# Designing a minibinder for the odorant-binding protein OBP6

One phenylalanine gives this target site its character: a broad, greasy ring that two different helices of the binder reach at once. It belongs to OBP6 from the hoverfly Episyrphus balteatus, one of the odorant-binding proteins, which carry small scent molecules in insects. The binder is a 64-residue minibinder made of three helices.

Target, OBP6: MKKYTIVFFVVLINTLSNAATVPDRDALLKFVRAAIDDCYEDDAKTIKVEATGAAFESLITSDPNPPRATKCMRFCVMKSHNLYNEDNTLNIKQVQELFKHVYPEIMDETKLNIVGETTEQCVSHSATVEDRCEKSHDIAMCMITKLAQRGIDIKQI

Starting binder: LIYLILILLNAFRKSVKKNGGSHSSEDTEELYEEMVEVLEFLNLSDEDREKAISIIRKKIEEAQ

Predicted structure:
Amino acid sequence: MKKYTIVFFVVLINTLSNAATVPDRDALLKFVRAAIDDCYEDDAKTIKVEATGAAFESLITSDPNPPRATKCMRFCVMKSHNLYNEDNTLNIKQVQELFKHVYPEIMDETKLNIVGETTEQCVSHSATVEDRCEKSHDIAMCMITKLAQRGIDIKQI
Amino acid sequence: LIYLILILLNAFRKSVKKNGGSHSSEDTEELYEEMVEVLEFLNLSDEDREKAISIIRKKIEEAQ
């Protein structure tokens, strides 16, 4: 009885490997690596970020205390989409366009102005943070909090 | 949701570069199915998953 149960379980796992169990963590890691292949902690590209599934999950769930790699991944992903200018300052217009695109059902002209104002406030709030990874994280957490206070409830940024 | 969408769009961009800058309708559908599989394994609400799928499909269609 137990031997047949184990055999059926092993066969079932192997059959489902094409669909679910074996590749789900590896498939996610493959996408993360493809998305951020050229991500470094610094502008001089001396410390390469290790893109792990755990770091990716911390990023998409807006973990308030993520690992260092997550903070750097946020910067790299944002930079790759022109949300940061070449001098590593935030492009507030691009941030507004992103919110408009992702949350069109929420974003009217008033709400987009609030997003722009809140971005400026959060940049100012994090002005003393020099590390681009830490600054990017600090701004993102600031945005979540301040937008919620102003009636824009974005669960994950 | 924002960062998930940005990451998935980057994966799409890299797939386009590998294929010489264009996608056939067959290649595009295969990439879309891979993205849907990834989204189904994430612990997202149905609402967030549907929104992510919609945004990605629209971006893929705009790129053709």
């Amino acid at each position: 009885m137990k031997k047949y149960t184990i055999v059926f379980f092993v066969v079932l796992i192997n059959t489902l490997s094409n669909a679910a169990t074996v590749p789900d963590r590896d498939a996610l890691l493959k996408f993360v690596r493809a998305a951020i292949d050229d991500c470094y902690e610094d502008d001089a590209k001396t410390i390469k970020v290790e893109a792990t599934g755990a770091a990716f999950e911390s990023l998409i769930t807006s973990d308030p205390n993520p690992p260092r790699a997550t903070k750097c991944m946020r910067f790299c992903v944002m930079k790759s989409h022109n949300l940061y200018n070449e001098d590593n300052t935030l492009n507030i217009k691009q941030v507004q366009e992103l919110f408009k695109h992702v949350y069109p059902e929420i974003m009217d002209e008033t709400k987009l102005n609030i997003v722009g104002e809140t971005t400026e406030q959060c940049v100012s709030h994090s002005a003393t943070v020099e590390d681009r990874c830490e600054k990017s994280h600090d701004i993102a957490m600031c945005m979540i909090t301040k937008l919620a206070q102003r009636g824009i409830d974005i669960k994950q940024i | 949701l924002i960062y998930l969408i940005l990451i998935l769009l980057n994966a799409f961009r890299k797939s386009v570069k590998k294929n010489g800058g264009s996608h056939s309708s067959e290649d595009t559908e295969e990439l879309y199915e891979e993205m849907v599989e990834v989204l189904e394994f994430l612990n997202l609400s149905d609402e967030d998953r549907e929104k992510a799928i919609s945004i990605i499909r629209k971006k893929i269609e705009e790129a053709q």

That ring is the target's F31. In the starting design, the binder's L8 and A11 reach it from helix 1, and E34, M35 and V38 from helix 2. Nearby, the first residues of the binder lie along a second oily patch, built from the target's L98, F99, V102 and I157. Charged residues sit around the rim, among them the target's D37 and E105.

Everything here is computed, not measured: a model predicts the interfaces and judges how each change affects binding. Whether any of these designs really binds is unknown. Each round makes its swap on the best design so far.

1. Q: Good or bad for predicted binding: I7E, in helix 1 of the binder?
A: Bad; predicted binding gets worse, and I7 stays. I7 lies against the target's A35, F56 and V77, an oily setting. The model finds no reliable placement for the glutamate version, so its new contacts can't be read. A likely reason is that a negative charge is costly among such greasy neighbours.

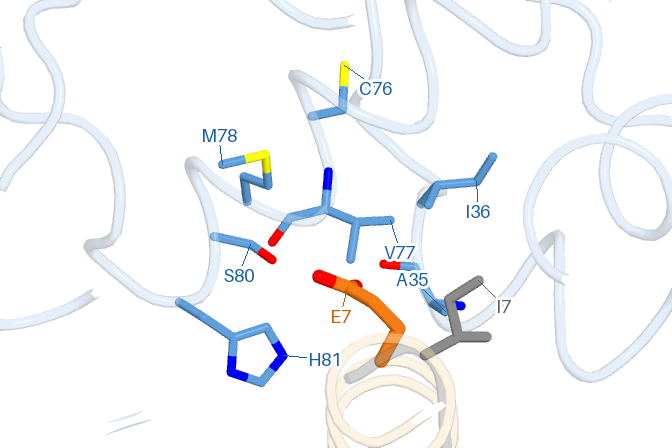
Close-up of I7E laid onto the earlier design's pose, with the old side chain gray, the new one orange and target residues such as A35, V77 and H81 blue. Each close-up shows one of several predicted models, with close polar atoms joined by dashes; only those that persist from model to model count as bonds in the text.

2. Q: What happens to predicted binding if we go with I2Y, at the start of helix 1?
A: It gets weaker, so I2 stays. I2 nestles among the target's L98, F99, V102, Y103 and I157. With tyrosine there, the model again can't settle on a dependable arrangement. Tyrosine is bigger and carries a polar hydroxyl, and either feature may suit this pocket poorly.

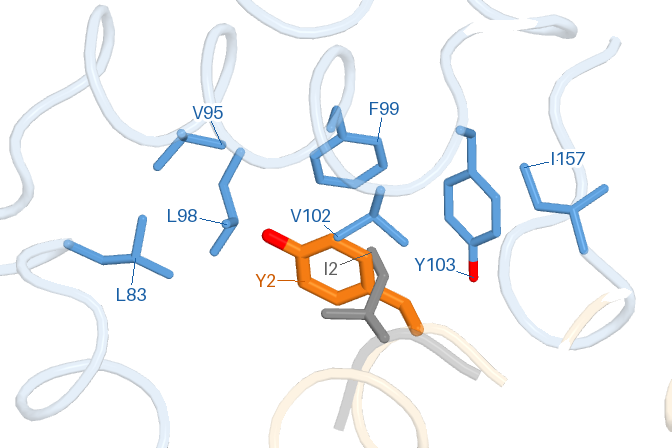
Close-up of I2Y beside the target's L98, F99, V102, Y103 and I157.

3. Q: Could you say whether Y3F, one residue further along helix 1, is a favourable change for predicted binding?
A: Yes, strongly favourable, and F3 joins the best design so far. Y3 touches the target's L59, R74, M78 and I157 and hydrogen-bonds to R74. F3 gives up that bond but keeps all four neighbours and adds V77, while its backbone pairs with that of I157. The hydroxyl probably cost more among these mostly oily residues than its one hydrogen bond repaid.

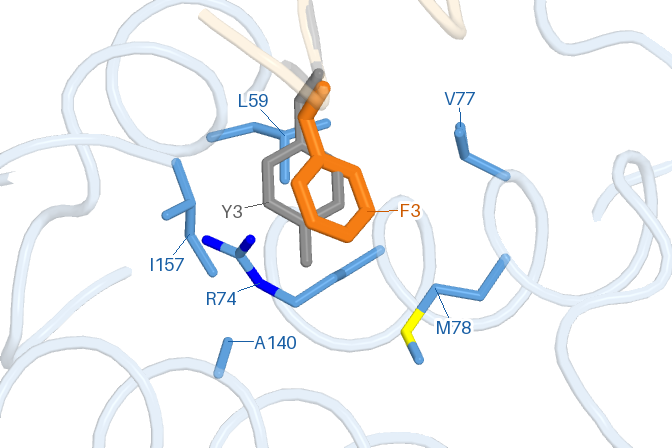
Close-up of Y3F with the target's L59, R74, V77, M78 and I157.

4. Q: Is F3L, at the same position, likely to strengthen binding?
A: No, it is predicted to weaken it, and F3 stays. L3 still lies against the target's L59, R74, V77 and I157 but loses M78. The backbone hydrogen bonds that F3 and I2 make with I157 also disappear. Leucine is just as greasy but lacks the flat ring, which suggests that the aromatic side chain matters here.

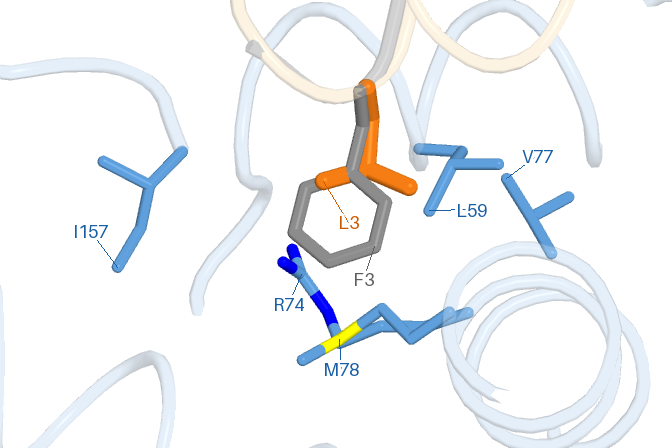
Close-up of F3L with the target's L59, R74, V77, M78 and I157.

5. Q: Does K51R, in helix 3, weaken predicted binding?
A: No, it is predicted to strengthen it, and R51 is carried forward. K51 holds a salt bridge with the target's E105 and a hydrogen bond to the backbone of V102. R51 keeps both and also rests against V102 and Y103. Arginine has the same charge with a larger side chain, so the added contact is a plausible source of the gain.

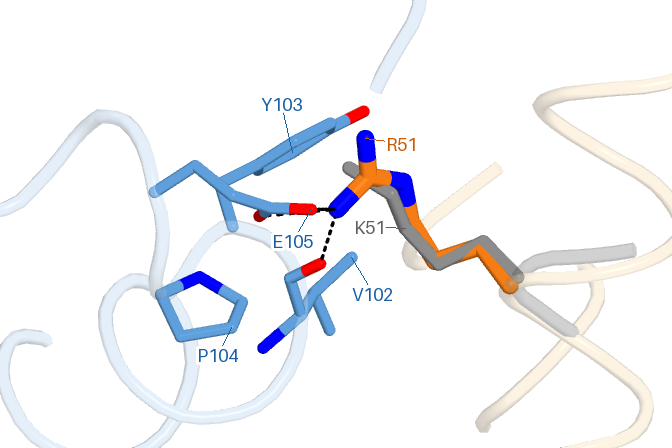
Close-up of K51R with the target's V102, Y103, P104 and E105.

6. Q: Good or bad for predicted binding: K18R, E37Q and E61D together, one swap in each helix?
A: Good; predicted binding improves, and all three are carried forward. K18 makes no lasting contact, while R18 brushes the target's A34 and D37. E37 places a negative charge near the target's D24, and Q37 touches D24 lightly without that charge. Residue 61 makes no lasting contact either way. Easing the repulsion at D24 may help, but the three swaps arrive together, so none can take the credit.

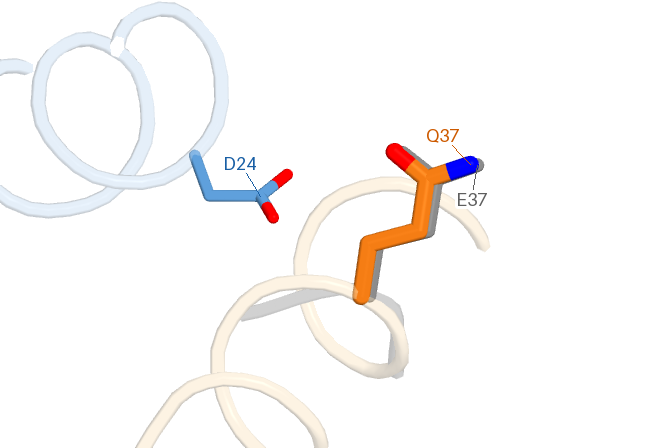
Close-up of E37Q beside the target's D24.

7. Q: What happens to predicted binding if we go with K14W, in helix 1?
A: It gets weaker, so K14 stays. K14 forms salt bridges with the target's D37 and D38. W14 lies against A34 and D37 instead, with no charge to offer. Losing the positive charge beside two acidic residues is the likely problem.

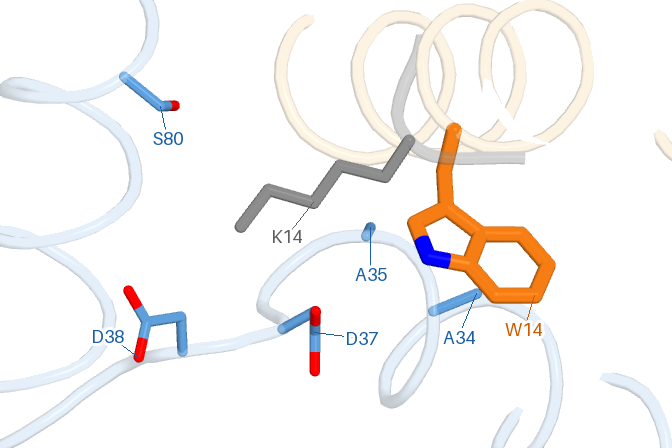
Close-up of K14W with the target's A34, A35, D37, D38 and S80.

8. Q: Could you say whether I2R, L4R and F41L together, two swaps in helix 1 and one in helix 2, are favourable for predicted binding?
A: No, they are strongly unfavourable, and none is kept. I2 sits in the oily patch around the target's F99 and V102, L4 meets F56 and I60, and F41 lies against D24. The model finds no trustworthy placement for the triple variant. Two positive charges in greasy places are the likeliest trouble, though the swaps can't be told apart.

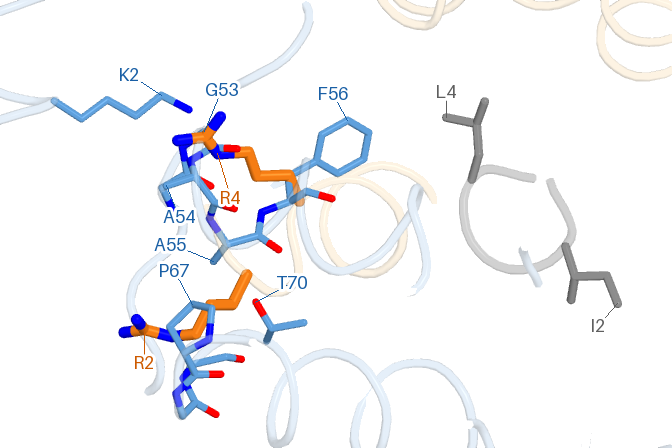
Close-up of I2R and L4R laid onto the earlier design's pose, with target residues including F56, P67 and R68.

9. Q: Is K59L, in helix 3, likely to strengthen binding?
A: No, it is predicted to weaken it by a wide margin, and K59 stays. Neither K59 nor L59 makes a lasting contact with the target. Elsewhere, L31 loses its hold on the target's F31 and E34 loses its salt bridge with K30, while a few other contacts appear. Nothing at position 59 itself explains so large a drop.

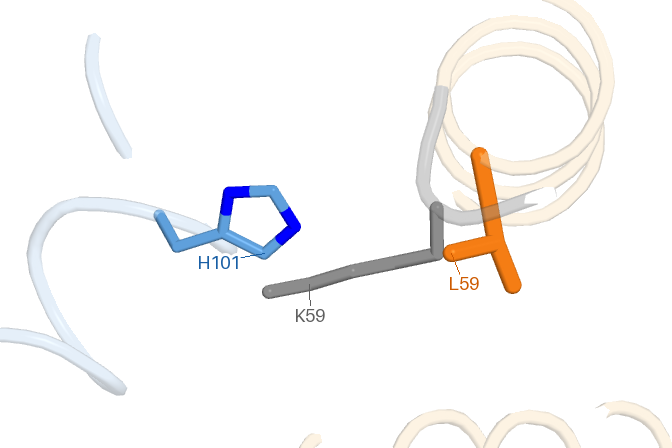
Close-up of K59L near the target's H101.

10. Q: Does Q37N, in helix 2, weaken predicted binding?
A: Yes, it does, so Q37 stays. Q37 touches the target's D24 lightly, and N37 touches P23 instead, just as lightly. Both side chains are uncharged amides, but asparagine is shorter, which may be why it no longer meets D24.

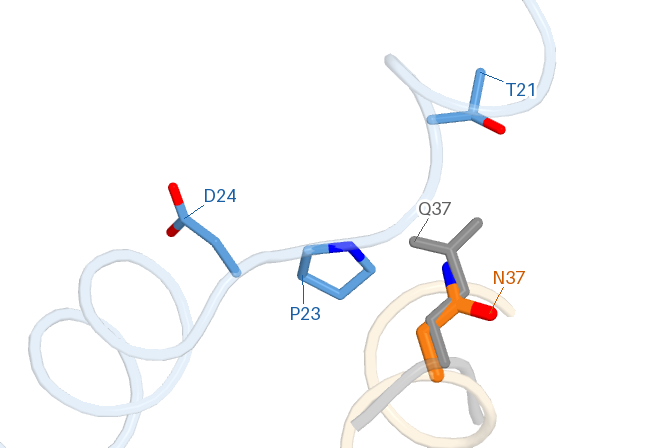
Close-up of Q37N with the target's T21, P23 and D24.

11. Q: Good or bad for predicted binding: I55F, in helix 3?
A: Bad; predicted binding gets worse, and I55 stays. I55 rests against the target's H101 and V102. F55 keeps both and adds L98, so the contact list alone would suggest a gain. The contacts don't explain the result, though the larger ring may simply fit less well.

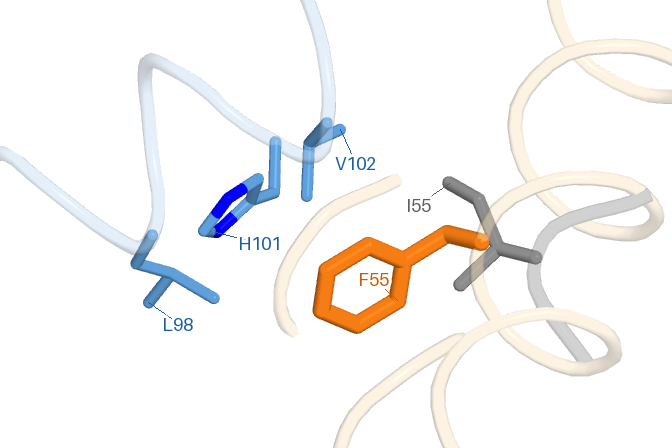
Close-up of I55F with the target's L98, H101 and V102.

12. Q: What happens to predicted binding if we go with K58R, also in helix 3?
A: Nothing much; it is roughly unchanged, so K58 stays. K58 only grazes the target's H101, whereas R58 lies against it and hydrogen-bonds to its backbone. Meanwhile, F3 loses its backbone hydrogen bond with I157. The gain and the loss may offset each other.

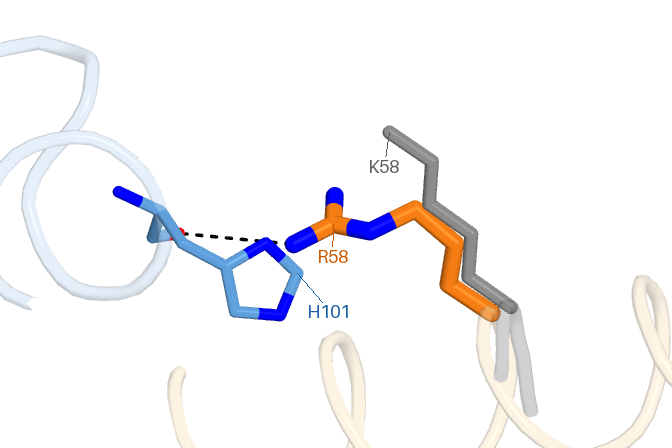
Close-up of K58R beside the target's H101.

13. Q: Could you say whether L1I, at the very first residue, is a favourable change for predicted binding?
A: No, it is strongly unfavourable, and L1 stays. L1 lies against the target's V102 and Y103. I1 loses V102 and makes only faint contact with I60, Y103, Q156 and I157. The two side chains are equally oily and equal in size, so their different branching probably matters here.

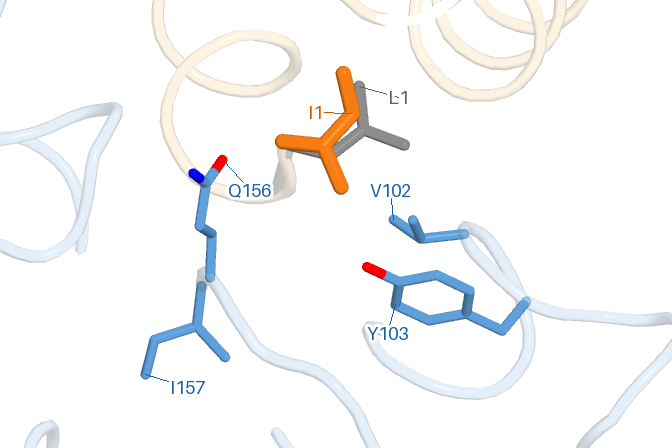
Close-up of L1I with the target's V102, Y103, Q156 and I157.

14. Q: Is L31A, in helix 2, likely to strengthen binding?
A: No, it is predicted to weaken it, so L31 stays. L31 covers part of the target's F31, and A31 makes no lasting contact at all. Alanine is probably too small to reach the ring.

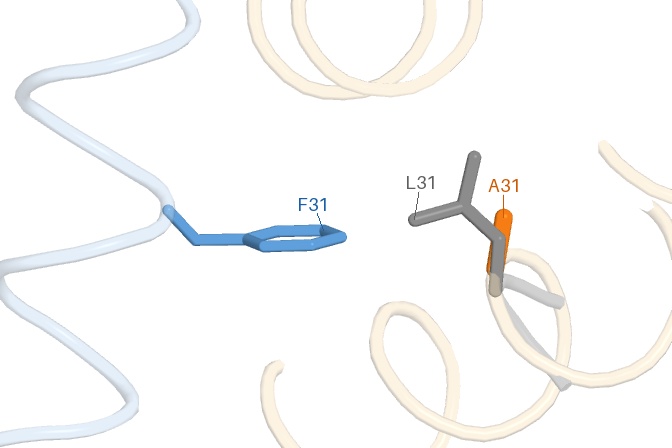
Close-up of L31A beside the target's F31.

15. Q: Does E34D, in helix 2, weaken predicted binding?
A: Yes, it does, so E34 stays. E34 forms a salt bridge with the target's K30 and lies against F31. D34 still meets F31 but loses the salt bridge. The charge is the same, so the shorter side chain is the likely reason.

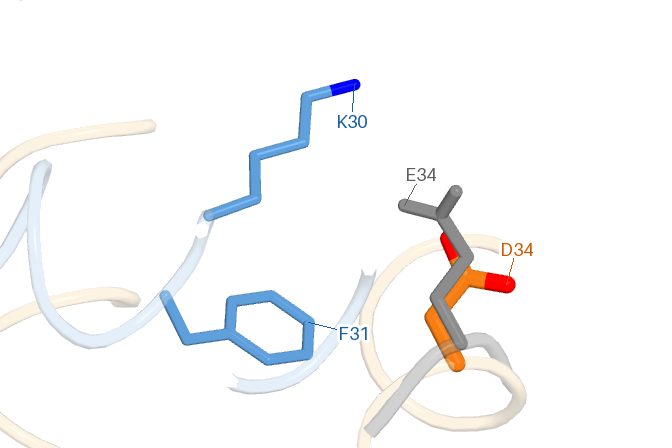
Close-up of E34D with the target's K30 and F31.

16. Q: Good or bad for predicted binding: I7F, back in helix 1?
A: Bad; predicted binding gets worse, and I7 stays. In the best design so far, I7 touches the target's V32, A35, F56, L59, M73 and V77. F7 trades V32 for I36 and keeps the rest, but L31 and E34 both lose their contacts with F31. The ring may be too bulky for this spot.

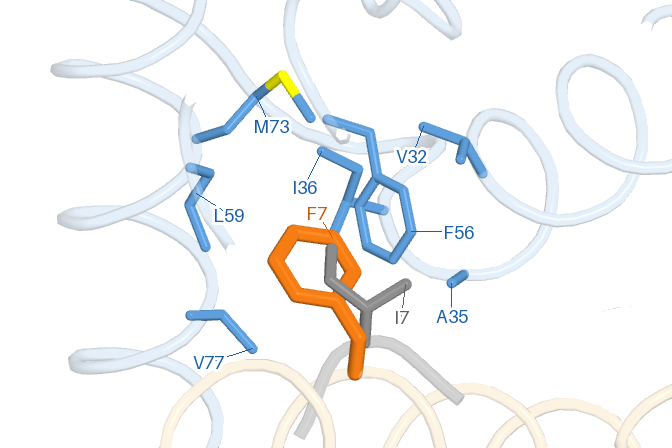
Close-up of I7F with target residues including V32, A35, I36, F56 and V77.

17. Q: What happens to predicted binding if we go with L9F, M35R and I55Q together, one swap in each helix?
A: It gets much weaker, and none is kept. L9 only skims the target's H81, M35 lies against F31, and I55 meets H101 and V102. The model can't place the triple variant reliably. Putting a charge at 35 and a polar group at 55, both oily contacts, may be to blame, but the swaps aren't separated.

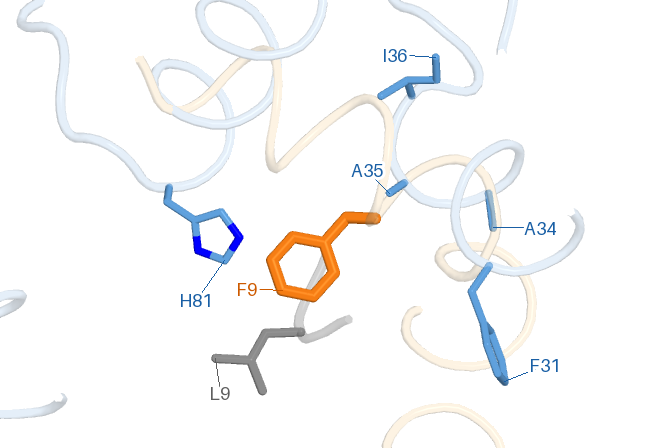
Close-up of L9F laid onto the earlier design's pose, with the target's F31, A34, A35, I36 and H81.

18. Q: Could you say whether I7L, V38L and K58S together, one swap in each helix, are favourable for predicted binding?
A: No, they are strongly unfavourable, and none is kept. L7 loses the target's V32 and M73, L38 keeps F31 but loses A27 and L28, and S58 loses the light touch on H101. The two leucines are as oily as what they replace, so a poorer fit of shape is a fair guess. The shares of the three swaps remain unknown.

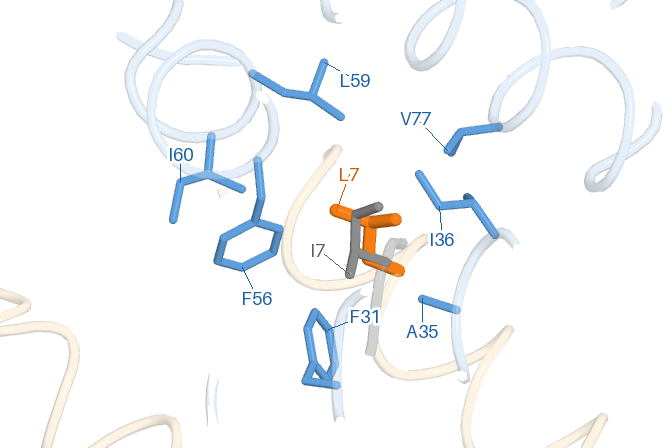
Close-up of I7L with target residues including F31, A35, F56, L59 and V77.

The overall best is therefore the design that stands after round 6. It differs from the start by Y3F, K18R, E37Q, K51R and E61D, and its predicted binding is far better than the starting design's.

Final binder: LIFLILILLNAFRKSVKRNGGSHSSEDTEELYEEMVQVLEFLNLSDEDRERAISIIRKKIDEAQ

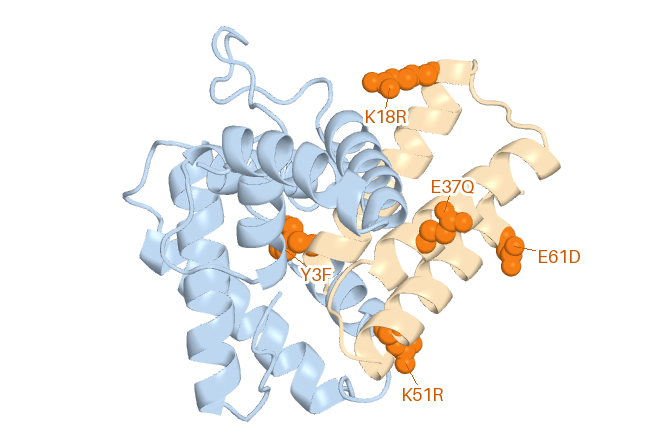
The whole final complex, with the target pale blue, the binder pale orange and the side chains that differ from the start shown as orange spheres.

What does this target want from a binder? The predictions favor an oily first turn. Binder positions 1 and 2 do best with L1 and I2 against the target's V102 and its neighbours, and position 3 with a phenylalanine, which beats both tyrosine and leucine. At position 7, isoleucine outdoes glutamate and phenylalanine, and leucine also fares badly, though only in company with other swaps.

Around the target's F31, they favor keeping L31 for its reach and E34 for its salt bridge with K30. M35 and V38 also cover the ring, but their replacements were tried only in groups.

At the rim, they favor positive charge facing acid: K14 toward D37 and D38, and R51 toward E105. Near D24, glutamine looks better than asparagine, and its advantage over glutamate is likely but not isolated. In helix 3, I55 is preferred to phenylalanine, and K59 is best left alone, for reasons the contacts don't show.

The things to avoid are charges buried in the oily patches, side chains too short to reach their partners, and the assumption that more contacts must mean better predicted binding.